# Designing a minibinder against a RelE/ParE family toxin

The target is a type II toxin-antitoxin system RelE/ParE family toxin from Rhodobacterales.

Target sequence: MVRHNVLTDEFIKVADGAYCEVWFSKKVLKVFKKAPRKNQARTFKILDHLSKFGSDDLHEQQYKAEERLLNSAGKYVMVYATKADQLRVYGCWAGGCPSKFICAEAAIKKTKKADRTKLERAAKCLGE

Starting binder: EEELKMTKELEEWVERLASYGYAGEAKEILDALAKQGFSLNDESAARMFKVFAKYMIEEAEEDQ

Modelled complex:
Amino acid sequence: MVRHNVLTDEFIKVADGAYCEVWFSKKVLKVFKKAPRKNQARTFKILDHLSKFGSDDLHEQQYKAEERLLNSAGKYVMVYATKADQLRVYGCWAGGCPSKFICAEAAIKKTKKADRTKLERAAKCLGE
Amino acid sequence: EEELKMTKELEEWVERLASYGYAGEAKEILDALAKQGFSLNDESAARMFKVFAKYMIEEAEEDQ
Repeated sequence: MVRHNVLTDEFIKVADGAYCEVWFSKKVLKVFKKAPRKNQARTFKILDHLSKFGSDDLHEQQYKAEERLLNSAGKYVMVYATKADQLRVYGCWAGGCPSKFICAEAAIKKTKKADRTKLERAAKCLGE
Repeated sequence: EEELKMTKELEEWVERLASYGYAGEAKEILDALAKQGFSLNDESAARMFKVFAKYMIEEAEEDQ
């Protein structure tokens, strides 16, 4: 059994509700700050909701499972995206008490190829 | 309990961000959060604002 403590100095907790914590990497923050304030606030609304209530009431236009990809431990994990206009934040679930949604990549919407590379990086963050 | 007031923490971060010359940005962020339904007297608004403020302040200090 492998336990990963993926939360290091390069991550910031952005939401902390009864359901889970949500964490951003510095890389996510760099992309996030380039997005319009409206899209930043919409993303935070989605993640605040996720932290309090989970994903059940979120629409796929807000929060969607994207693809199951290998992490660094060789285990398949689902990569999810928040969506706020062109802004995407990509994250994966990590266990623990409380559960954590770990966001390691973000993008301003581009081609599918660019998104795939970021999805792969988001998945691999949990293994390392 | 004053529902119309920002939390103390939020007020402190707004003022701190403004002291770096980002008063306009602080207002934009607060307006955007309120438009999305965040209550400004709640921990969630303060936490979200703090995220914006920290990265902006860090960039300003790195430019020094």

Every structure and every change in binding described here comes from computation, not measurement.

## The binder's loop and its flanks

What happens with lysine in place of the binder's Phe38 and aspartate in place of Ser44?

Result: The pair comes out far behind the starting design, the first reference, and no reliable pose is predicted. Phe38 had rested against the target's Phe44, Lys45 and Asp48, while Ser44 hydrogen-bonded to its Asp48 and Lys52. Losing the ring or setting a negative charge beside Asp48 could each be responsible.

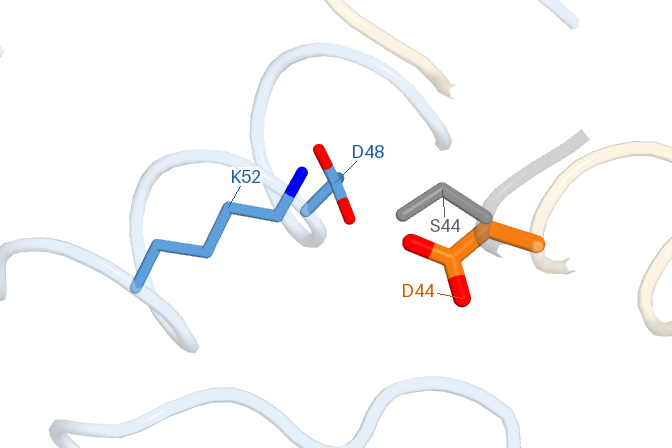
Aspartate in place of Ser44 near the target's Asp48 and Lys52, with the old side chain gray, the new one orange and target residues blue. Here and below, any dashes link polar atoms that lie close in one sampled model; the text follows the consensus of the predictions, so the two can differ.

How does glutamate fare in place of Gln36, on the binder's helix 2?

Result: It comes out ahead in the prediction, and this design becomes the reference. Like glutamine, it lies against the target's Ala41 and Arg42, but it trades a backbone hydrogen bond with Lys45 for a salt bridge to Arg42. That charge pairing probably explains the gain.

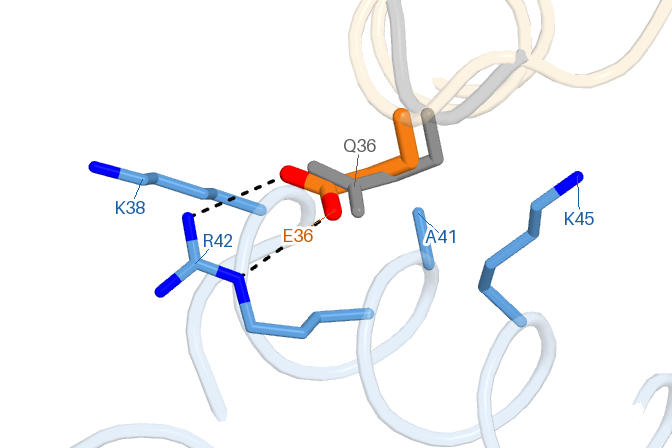
Glutamate in place of Gln36, with the target's Ala41, Arg42 and Lys45.

## Facing the target's strand and helices

What about leucine in place of Glu28 on helix 2, with histidine in place of Arg47 on helix 3?

Result: The prediction puts this step behind. Leucine only grazes the target's Arg37, whose salt bridge passes from the binder's Glu28 to its Glu25. Histidine keeps arginine's contact with the target's Val14, loses Ala15 and hydrogen-bonds to the backbone of Lys13. The new bonds apparently do not cover the losses.

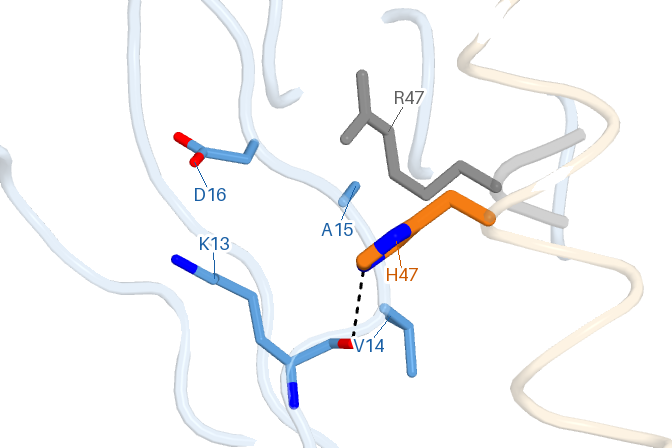
Histidine in place of Arg47, beside the target's Lys13, Val14 and Ala15.

What follows from alanine in place of Arg47 and tryptophan in place of Val51?

Result: Together they fall behind in the prediction. Alanine gives up the target's Val14 and Ala15. Tryptophan keeps valine's partners, Val14 and Phe44, and also reaches the target's Ile12, Phe24, Leu29 and Phe32. Wider hydrophobic contact is not enough here, though the cost could lie with either replacement.

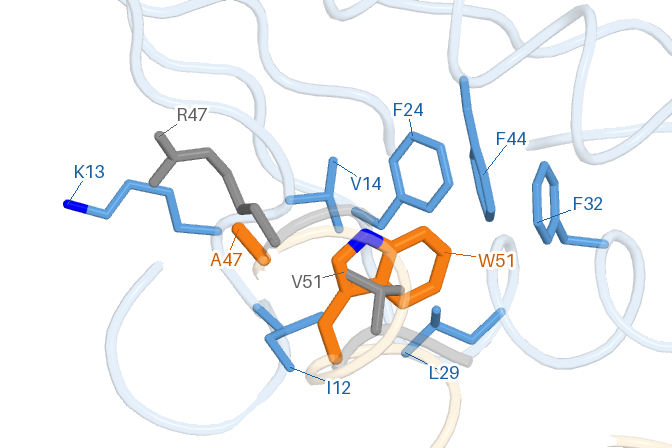
Tryptophan in place of Val51 and alanine in place of Arg47, with target residues including Ile12, Val14, Phe32 and Phe44.

And serine in place of Glu28, with isoleucine in place of Phe38?

Result: This design also trails the reference in the prediction. The salt bridge to the target's Arg37 becomes a hydrogen bond, and isoleucine touches Lys45 but loses Phe44 and Asp48. A branched hydrophobic group may cover this surface less well than a flat ring, but both sites lose something.

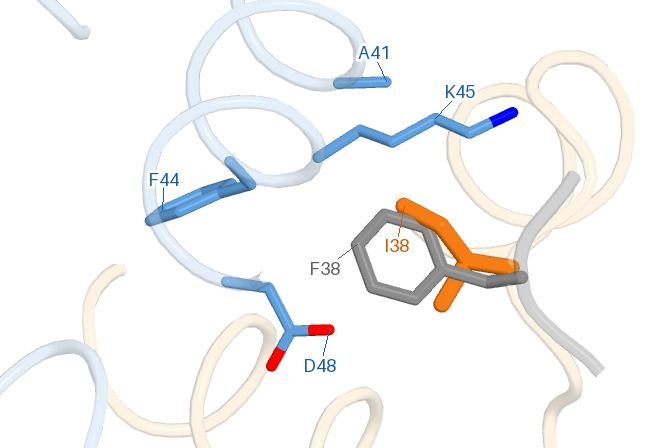
Isoleucine in place of Phe38, near the target's Phe44, Lys45 and Asp48.

How does the binder do with serine in place of Glu36 and alanine in place of Ser44?

Result: It comes out behind in the prediction. Serine still meets the target's Ala41 but loses Arg42 and the salt bridge. Alanine, lacking a hydroxyl, cannot hydrogen-bond to Asp48 or Lys52. Either polar loss could matter.

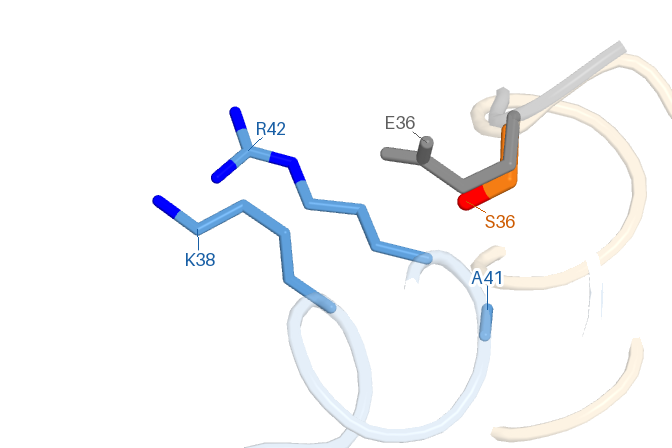
Serine in place of Glu36, with the target's Ala41 and Arg42.

What is the effect of glutamine in place of Ile29 and isoleucine in place of Met48?

Result: The prediction is about level, so the reference stays. Glutamine merely brushes the target's Arg37, which Ile29 leaned on, and isoleucine keeps Phe44 but loses Asp48. The binder's Val51 and Phe52 leave the target's Phe44, while Glu28 and Phe52 settle against Arg37, perhaps offsetting the losses.

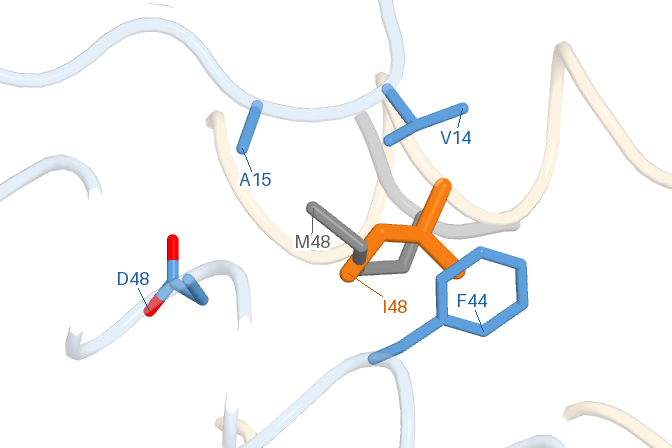
Isoleucine in place of Met48, near the target's Phe44 and Asp48.

## Along the binder's helices 2 and 3

What does phenylalanine do in place of Tyr55, on helix 3?

Result: It roughly ties with the reference in the prediction and is not kept. The hydrogen bond to the target's Gln40 goes, while the ring stays on its Leu29 and Lys33 and adds Lys30. The hydroxyl seems dispensable.

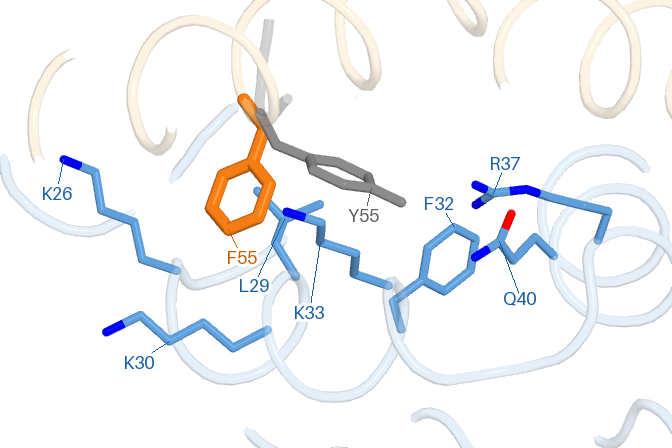
Phenylalanine in place of Tyr55, with the target's Leu29, Lys30, Lys33 and Gln40.

What if lysine stands in place of Glu36?

Result: The design drops far behind in the prediction, with no dependable pose. A positive side chain replaces the one that paired with the target's Arg42, so repulsion is the likely cause. This fits the earlier advantage of glutamate over neutral glutamine.

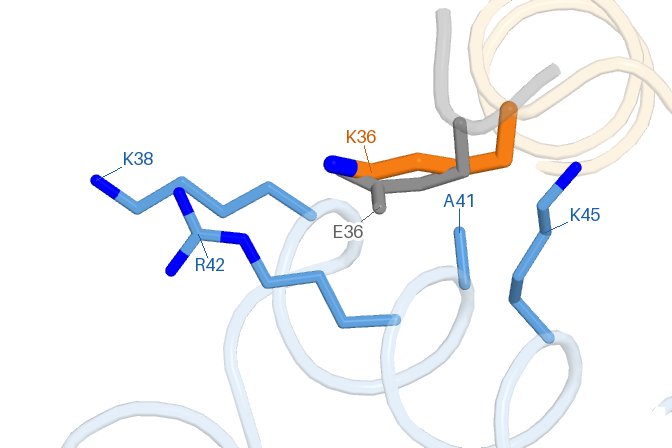
Lysine in place of Glu36, with the target's Lys38, Arg42 and Lys45.

How do glutamate in place of Tyr55 and tryptophan in place of Glu59 fare?

Result: In the prediction they land behind. The salt bridge to the target's Lys33 moves from binder position 59 to 55, and tryptophan lies against that lysine. Position 55 loses the target's Leu29 and Gln40, suggesting that the ring is better placed at 55 and the acid at 59.

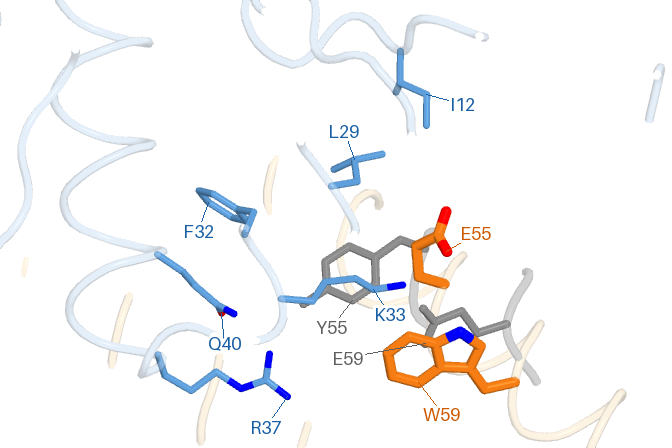
Glutamate in place of Tyr55 and tryptophan in place of Glu59, near the target's Leu29, Lys33 and Gln40.

What about glutamate in place of Arg47?

Result: This single replacement comes out behind in the prediction. Arginine lay along the target's Val14 and Ala15, whereas glutamate hardly reaches Val14. Arginine's length may be what counts, consistent with the histidine and alanine steps, and the target's nearby Asp16 may also disfavor an acid.

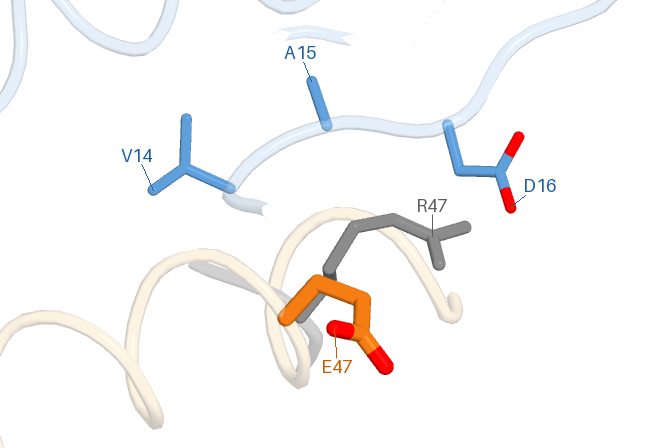
Glutamate in place of Arg47, beside the target's Val14, Ala15 and Asp16.

What comes of leucine in place of Ile29 together with phenylalanine in place of Tyr55?

Result: The pair moves ahead in the prediction and becomes the reference. Phe55 loses the hydrogen bond to the target's Gln40 but spans its Lys26, Leu29, Lys30 and Lys33. Phenylalanine alone was level, which points to the leucine or the combination.

The new leucine only skims the target's Arg37, Gln40 and Ala41, so its own contacts do not explain the gain. The effect may be indirect: the binder's Leu33 takes over from Val51 and Phe52 on the target's Phe44, and its Met56 reaches Lys33.

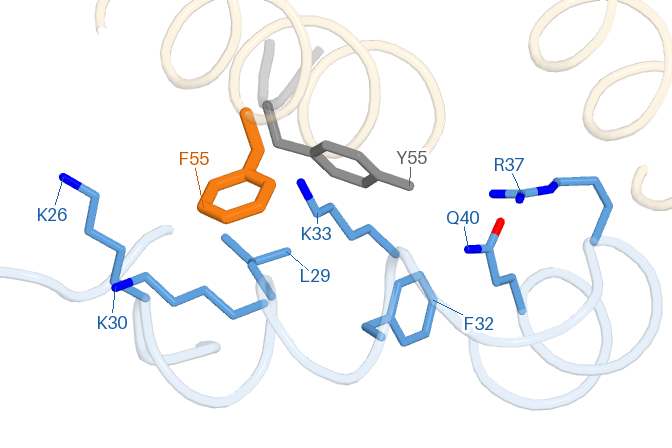
Phenylalanine in place of Tyr55, with the target's Lys26, Leu29, Lys30 and Lys33.

What happens with tryptophan in place of Glu28 and glutamate in place of the loop's Asp42?

Result: The prediction leaves this step far behind. Tryptophan touches the target's Arg37 but cannot form a salt bridge. Glu42 loses aspartate's faint contact with the target's Lys52, and the binder's Ser44 no longer hydrogen-bonds to Asp48 or Lys52. Two separate polar anchors are lost, and either may contribute.

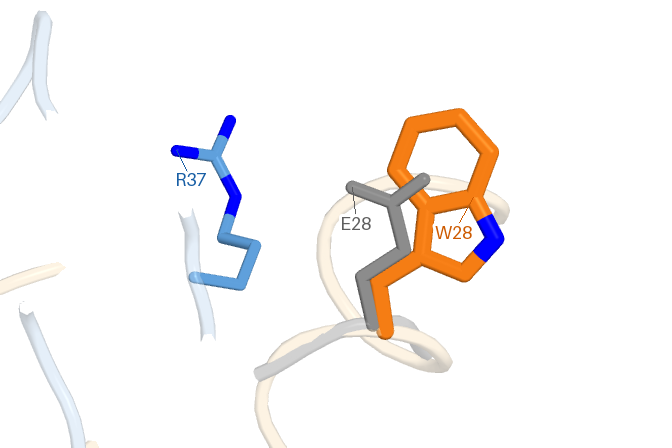
Tryptophan in place of Glu28, beside the target's Arg37.

How does serine do in place of Ala32?

Result: Predicted binding is essentially unchanged, and alanine stays. Both small side chains sit against the target's Arg37, and the hydroxyl brings no evident benefit.

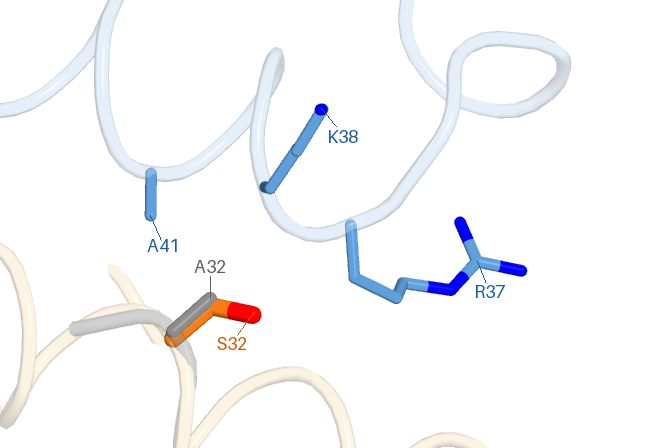
Serine in place of Ala32, near the target's Arg37, Lys38 and Ala41.

## The target's aromatic patch and its edges

What about serine in place of Leu10, on helix 1, with methionine in place of Phe52, on helix 3?

Result: This design comes out ahead in the prediction and takes over as the reference. Phe52 lay against the target's Arg37 and Gln40, whereas flexible methionine reaches Phe32, Lys33 and Phe44. Position 10 has no lasting target contact either way. Better hydrophobic fit at 52 is plausible, but neither replacement is tested alone.

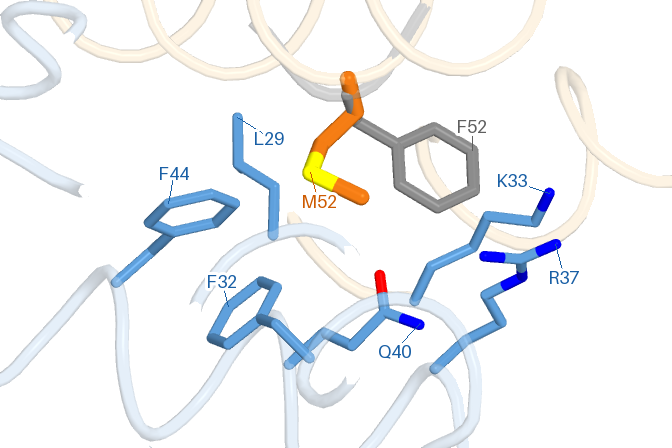
Methionine in place of Phe52, with the target's Phe32, Lys33, Arg37, Gln40 and Phe44.

What follows from glutamine in place of Phe38 and alanine in place of Glu58?

Result: The pair falls far behind in the prediction. Neither new residue holds a target contact, so the packing on Phe44, Lys45 and Asp48 and the salt bridge from Glu58 to the target's Lys26 both go. Every step that removes Phe38 does worse, though always alongside another replacement.

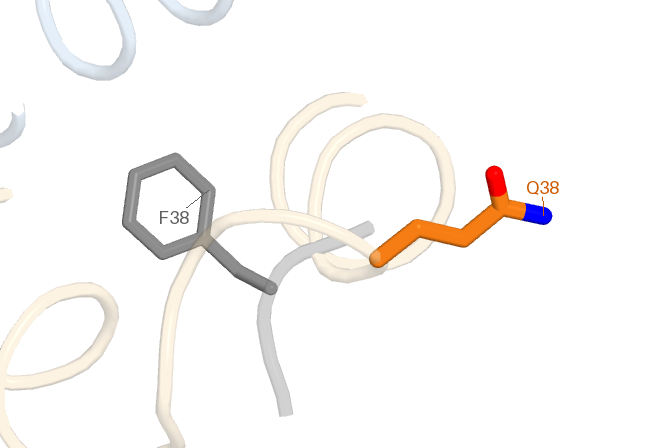
Glutamine in place of Phe38, with the old binder laid onto the new pose and no target residue close enough to be drawn.

## What the target wants

The best design carries Ser10, Leu29, Glu36, Met52 and Phe55. It comes out far ahead of the start in the prediction, with a confidently modelled interface.

Final binder: EEELKMTKESEEWVERLASYGYAGEAKELLDALAKEGFSLNDESAARMFKVMAKFMIEEAEEDQ

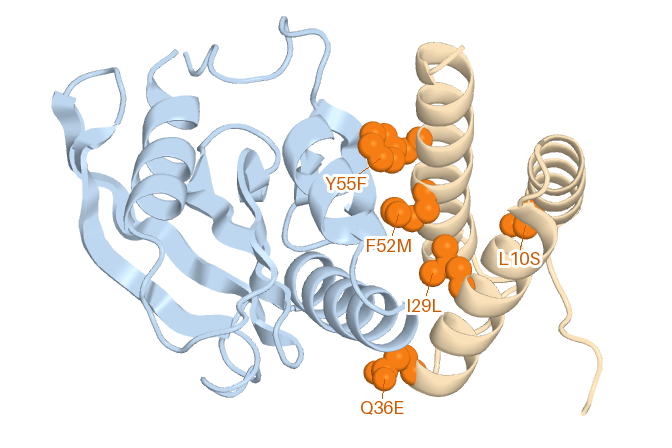
The whole final complex, with the target pale blue, the binder pale orange and side chains that differ from the start as orange spheres.

The predictions favor a hydrophobic center edged with acids. The binder's Leu33, Phe38, Met48 and Met52 gather on the target's Phe44, with Val51 on Ile12 and Val14. A ring at binder position 55 covers the target's Leu29 and Lys33, and works best as phenylalanine paired with leucine at binder position 29.

Around this center, glutamates at 28, 36, 58 and 59 meet the target's Arg37, Arg42, Lys26 and Lys33 respectively, with the clearest evidence at 36. The predictions also favor keeping Ser44 to hydrogen-bond with the target's Asp48 and Lys52, and long Arg47 along its Val14. Either alanine or serine serves at 32.

They disfavor a positive charge at 36 and an acid at 47. Paired replacements also caution against removing Phe38, Glu28 or Ser44, and against assuming that a bulkier side chain with more contacts will improve predicted binding.